# A minibinder interface on an ANTAR domain-containing protein

The binder covered an exposed strand edge and neighboring helices on its target, an ANTAR domain-containing protein from Actinomycetes. All complexes were modeled, and the binding outcomes were predicted from them rather than measured.

Target sequence: MVSVPDLSKDERWPDFSPAAFKLGARSMLSFQLFVDGDHLGALNLFGDQVGAFDAESERIGGLVAAHAAVAVAGSQQLSQLTQALDTRDLIGQAKGILMERFKISAQEAFVLLSRASSTLNMKLRDVAEELTISGELTVPRNR

Starting minibinder, 64 residues: MVYISLLGKFSLEELIELLREAIRRFRGDEVYVKRRRDGLEVPLYMSREGNNIIITMFFRRFFR

Initially, binder strand 3 paired its backbone with target residues L40 to D48, and binder helix 1 lay along target L63 to A71. Binder strands 1 and 2 reached toward target K95, F110 and S114. Each mutant was made from, and compared with, the best binder so far, called the working design.

## The strands and the N-terminal loop

Judged against the working design, the predicted hold of I4V+D29E+Y32K+M46N was far looser. The mutant could not be placed reliably on the target. Of the replaced residues, only M46 had made a substantial contact, with target L78. Polar asparagine may suit that leucine poorly, although its effect was not isolated.

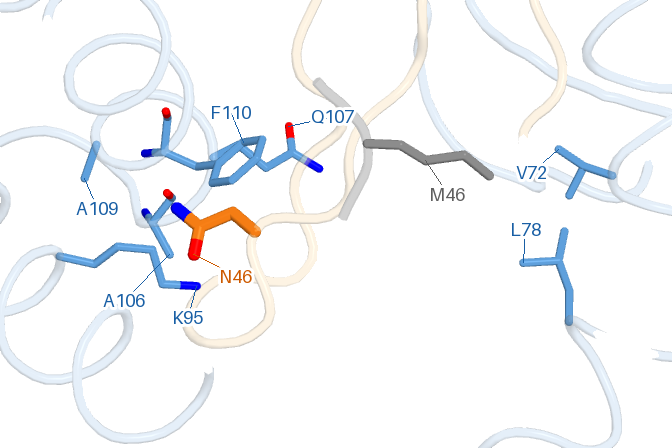
M46N laid onto the earlier pose near target V72, L78 and F110, with the old side chain gray, the new one orange and target residues blue. Each close-up shows one of several predicted models, with close polar atoms joined by dashes; some don't hold up in repeat predictions, and the text doesn't count them.

All told, S5P+R61P was predicted to bind about as well as the working design and was not kept. Binder S5 lost its hydrogen bond to target S57. P61, which has no backbone NH, rested against target D48 where arginine had made a backbone hydrogen bond. Neither bond appeared essential in this pose.

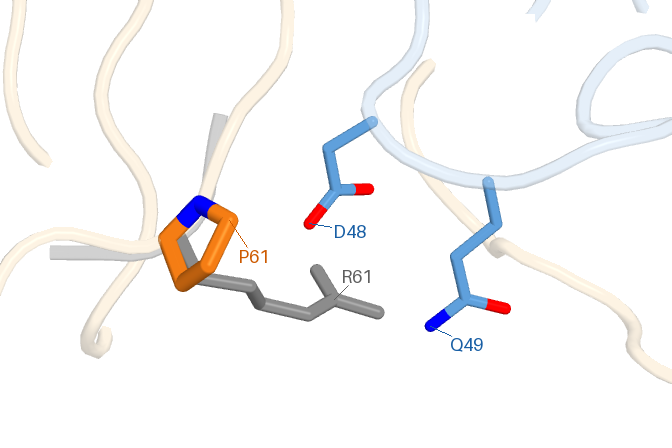
R61P beside target D48 and Q49.

The expected effect of K34R+I53Q was much weaker binding, and no dependable pose emerged. Binder K34 had hydrogen-bonded to target N121, while binder I53 had paired with the backbone of target L40 and A42 and touched target V72. A polar amide at that nonpolar contact may have unsettled the strand pairing.

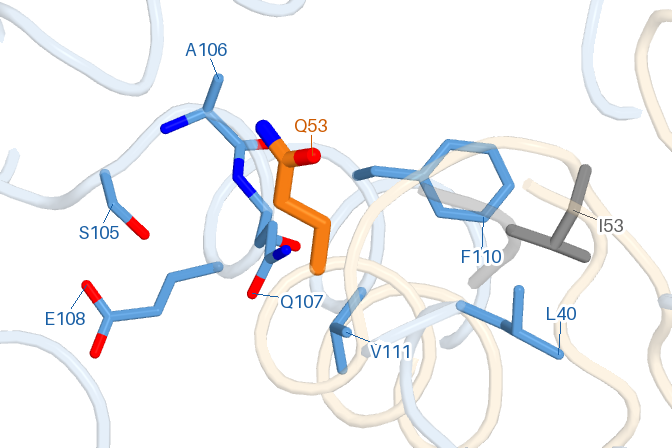
I53Q laid onto the earlier pose, with target L40, Q107 and F110.

The L12K+D29L+E30W+R60Y form was predicted to grip far less tightly, and its position was uncertain. Binder L12 had covered target L63 and V64, a hydrophobic patch probably ill suited to lysine. However, binder E30 had met target I91, F110 and L124, and binder R60 had met target D48 and S118, so the new aromatic rings could also have contributed.

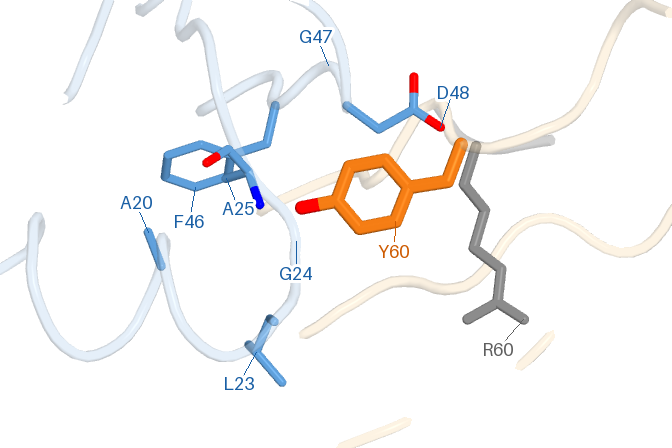
R60Y with target L23, F46 and D48.

Relative to the working design, E30I+K34R+E49L+F59L conferred greatly diminished binding in the model. The pose shifted, and binder positions 30, 34 and 49 lost their contacts, including the salt bridge to target K95. Binder L59 kept its backbone pairing and touched target F53, but no longer reached target L45. Preserving those backbone bonds was apparently not enough.

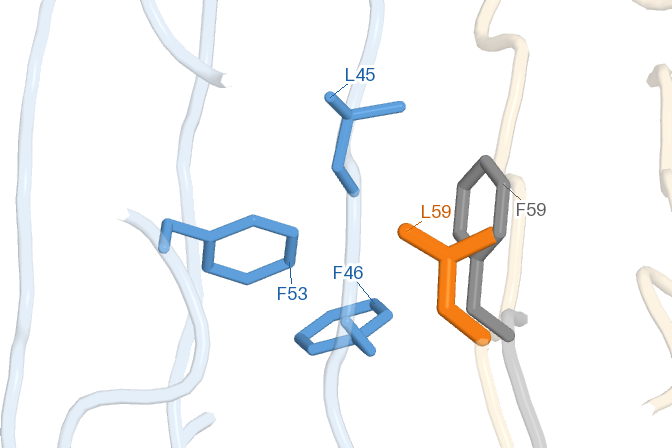
F59L with target L45, F46 and F53.

For M1F+I16A+M46R+M57P, the computed consequence was a large loss in complex formation. No reliable arrangement was found. Binder M57 had lain against target L43 and L45 and paired with target N44 and F46. Proline cannot donate a backbone hydrogen bond and plausibly broke that pairing, although I16A and M46R also replaced side chains that had met target H67 and L78.

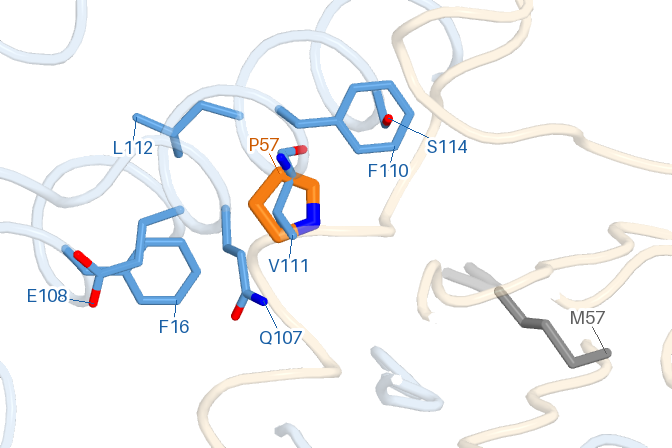
M57P laid onto the earlier pose, with target F16, F110 and V111.

The modeled hold of I4V+L7P+T56N+F58R was about as firm as that of the working design, which was retained. In a shifted pose, binder P7 met target A52 and F53 in place of target L45, S57 and I60. Binder N56 hydrogen-bonded to target N44, and binder R58 to the backbone of target L23, while both stayed against target F46. The new polar contacts may have offset lost packing.

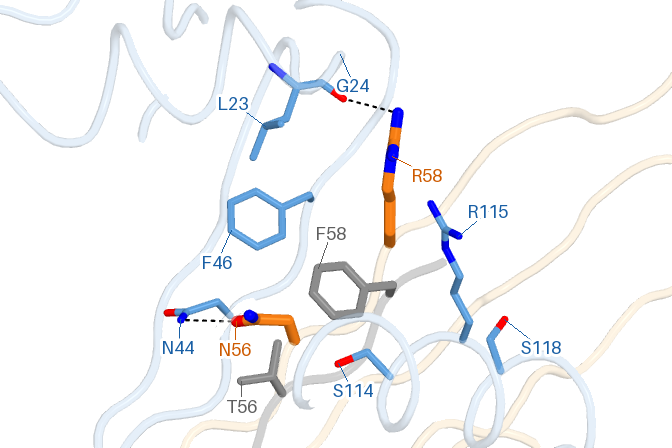
F58R+T56N with target L23, G24, N44 and F46.

## The target helix and the strand ends

Overall, G8H+R20E+E49R+I53V was predicted to bind more strongly, and it became the working design. Binder positions 8 and 20 had previously lacked stable contacts. H8 now hydrogen-bonded to target D54 and S57 and lay against target E56, while E20 hydrogen-bonded to target H67. Binder V53 preserved the contacts of isoleucine, whereas E49R removed the salt bridge to target K95.

The pose also moved, bringing binder F58 onto target L23, G24 and A25 and releasing contacts with target L78 and I91. The pairings of histidine with acidic side chains plausibly helped, but no single mutation could be credited.

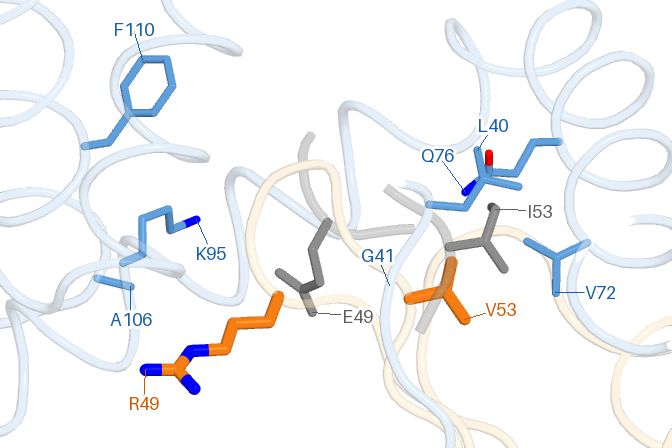
I53V+E49R with target L40, V72 and K95.

L15Q+E20D+F26I+N52F was expected to weaken binding. Binder F52 extended its contact from target G41 to target H39 and L40. Against that, the shorter binder D20 kept its hydrogen bond to target H67 but lost the packing, and binder Q15 set a polar group against target V64. These helix changes may have outweighed the added contact.

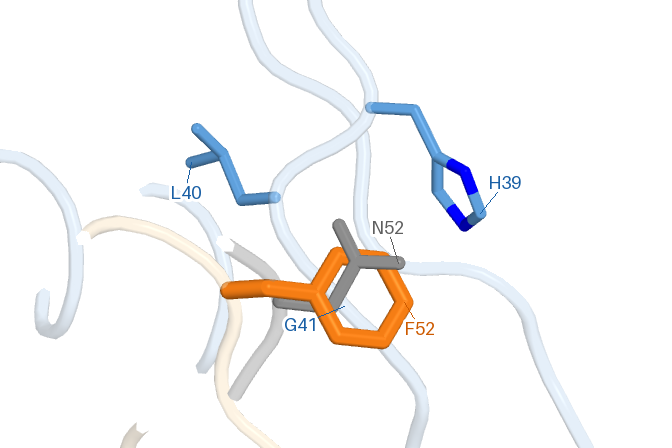
N52F with target H39, L40 and G41.

The L7F+L19Y+E20H+F58Y form gripped far less tightly in the prediction, with no trustworthy pose. Binder L7 had met target F53 and S57, L19 had faced the small target A68, and F58 had fitted among target L23 to A25 and F46 to D48. Larger side chains may have crowded these sites, and E20H also removed the acidic partner of target H67.

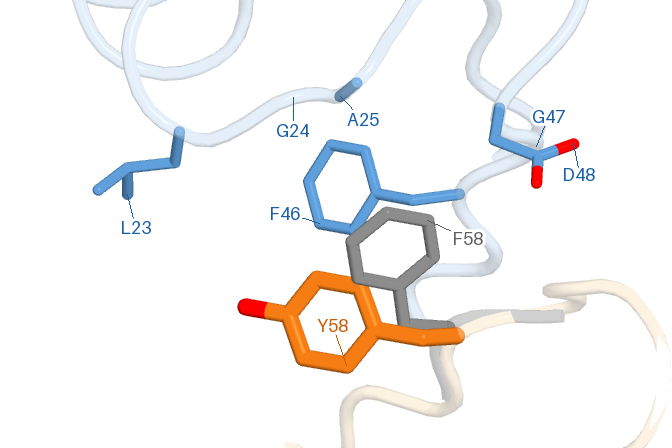
F58Y with target L23, G24, A25 and F46.

Compared with the working design, L7M+Y45R conferred improved predicted binding and was carried forward. Binder M7 kept the contacts of leucine with target F53 and S57 and also reached target L45 and I60. Binder position 45 had no lasting contact before or after. Flexible methionine filling a largely hydrophobic recess was therefore the likelier explanation, although it was not tested alone.

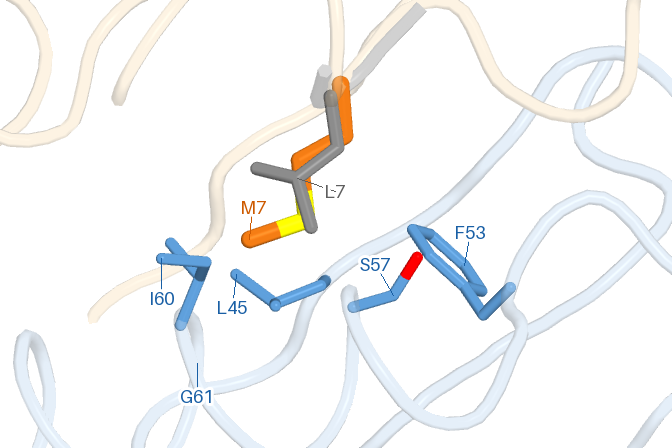
L7M with target L45, F53, S57 and I60.

M1S+I4P+S47R+N52L brought a computed gain in complex formation and became the working design. Binder L52 covered target H39, L40 and G41, where asparagine had met only the glycine. Binder S1 merely grazed target G51, and binder P4 and R47 made no persistent contact. Broader nonpolar packing at the start of strand 3 may explain the gain, which came despite binder I23 leaving target V72.

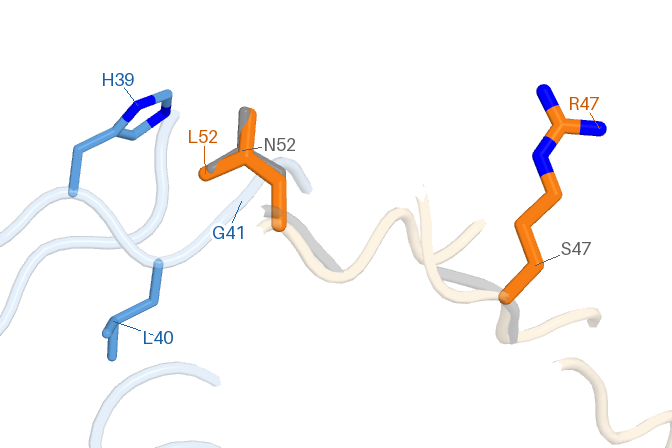
N52L+S47R with target H39, L40 and G41.

## The paired strand and its flanking contacts

The predicted hold of Y3F+L52I+I54M+I55V was neither clearly firmer nor looser, so the working design stood. Binder V55 retained the backbone pairing with target A42 and N44 and the contact with target L43. Binder M54 settled against target A42, while Y3F gave up target Q49 and binder I52 touched only target L40. These small changes may have canceled out.

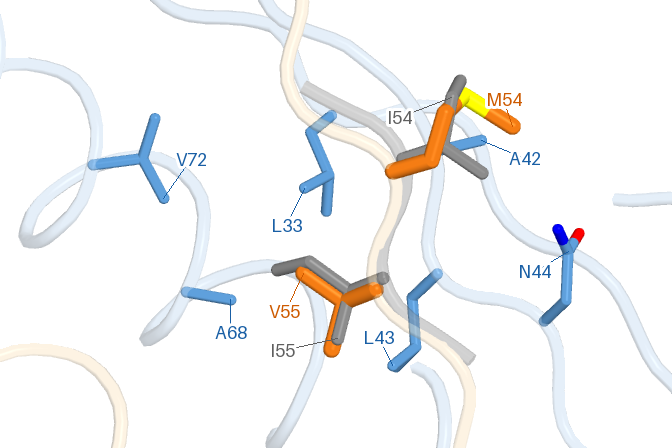
I55V+I54M with target A42, L43 and N44.

All told, L6M+I16V+L19F+R61I was modeled as binding much more weakly. Binder F19 met target L43 and V64 instead of target A68. Meanwhile, binder M57 lost its packing with target L43 and L45, and binder E20 lost its hydrogen bond to target H67, suggesting that the ring displaced its neighbors. R61I also removed the salt bridge and backbone hydrogen bond to target D48.

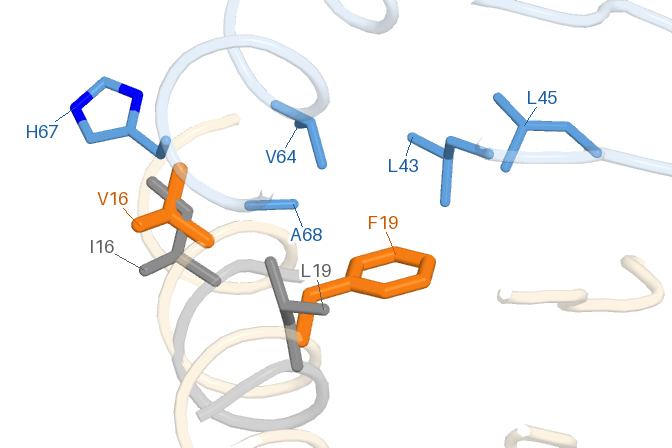
L19F+I16V with target L43, V64, H67 and A68.

The predicted effect of Y3E+H8E+F58W+F59H was far weaker binding. H8E replaced the hydrogen bonds to target D54 and S57 with a negative charge close to that aspartate. Binder W58 kept only target A25 and F46 as partners, and binder H59 lost packing with target L45 and F53 and backbone pairing with target D48. Both repulsion and poorer aromatic fit probably contributed.

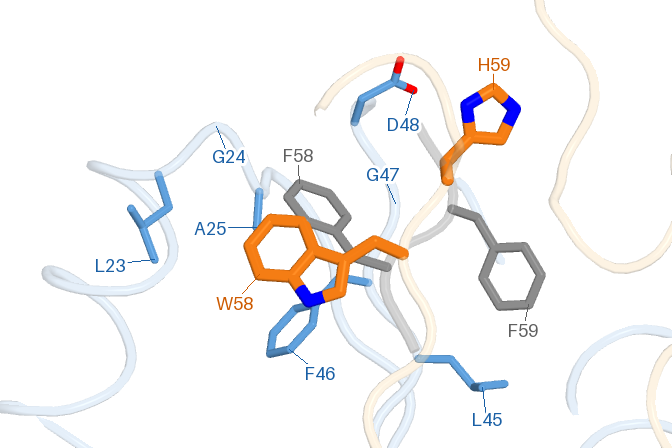
F58W+F59H with target A25, L45, F46 and D48.

The S1G+L52A+R60Q+R61L form was expected to grip less tightly. Binder A52 only brushed target L40 and G41 and did not reach target H39. R60Q removed a hydrogen bond to the backbone of target L23, and R61L removed the salt bridge to target D48 while sparing the backbone bond. Thinner contact at both ends of strand 3 offered a reasonable explanation.

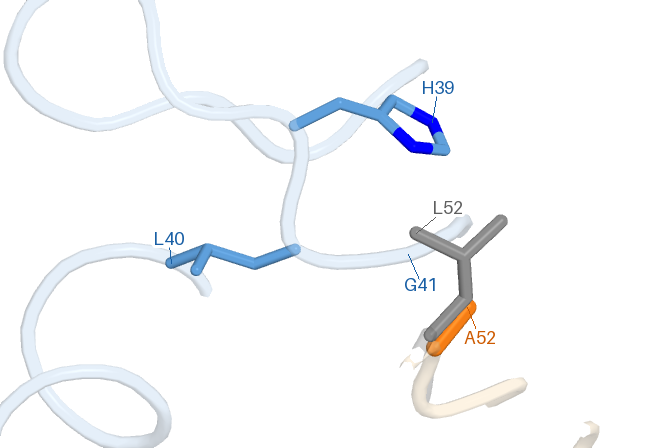
L52A with target H39, L40 and G41.

Judged against the working design, H8F+E20Q+M46R+L52T conferred sharply diminished predicted binding. Binder F8 lay against target E56 and I60 but could not reproduce the hydrogen bonds to target D54 and S57. Binder Q20 disengaged from target H67, binder T52 lost target H39, and binder R46 found no stable partner. The loss of polar contacts may have mattered most, though the mutations were not separated.

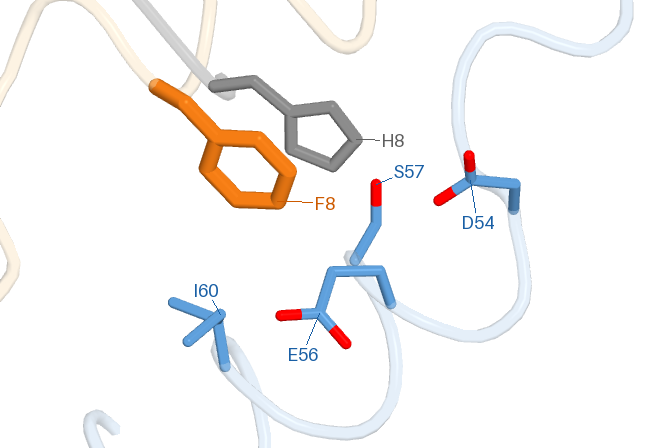
H8F with target D54, E56, S57 and I60.

## The whole interface

The best design arose from the M1S+I4P+S47R+N52L mutant and also carried G8H+R20E+E49R+I53V and L7M+Y45R. It was predicted to bind far better than the starting design, with a confidently modeled interface.

Final sequence: SVYPSLMHKFSLEELIELLEEAIRRFRGDEVYVKRRRDGLEVPLRMRRRGNLVIITMFFRRFFR

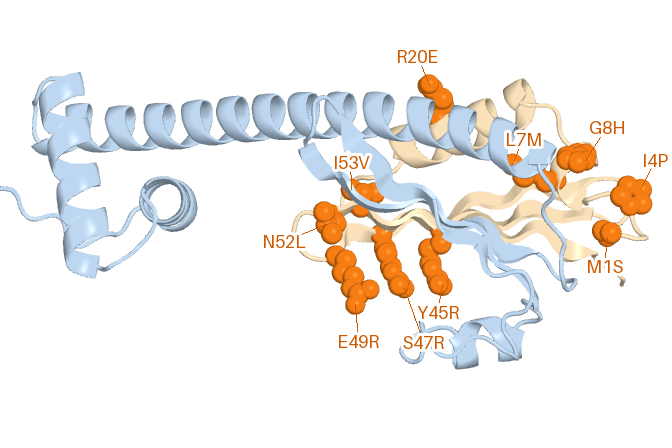
The final complex, with the target pale blue, the binder pale orange and side chains that differ from the start as orange spheres.

The predictions favored an unbroken backbone pairing of binder positions 53, 55, 57 and 59 with target L40 to D48. The preferred side chains there were nonpolar: valine or isoleucine at 53 and 55, methionine at 57 and phenylalanine at 58 and 59. Leucine at binder position 52 and arginines at 60 and 61, near the acidic target D48, secured the ends. Alongside, the models favored binder M7 against target L45, F53 and I60, binder H8 bonding to target D54 and S57, and binder E20 bonding to target H67. Aliphatic residues at binder positions 12, 15, 16, 19 and 23 lined the target helix, whereas strands 1 and 2 made no firm contact in the final complex.

Because mutations always came in groups, the features to avoid remained inferences. The predictions disfavored proline in the middle of the paired strand, polar residues at binder positions 12, 15, 53 and 59, aromatic rings at 19 and larger rings at 58. They also disfavored replacements that gave up the polar contacts of binder H8 and E20 or the salt bridge of binder R61.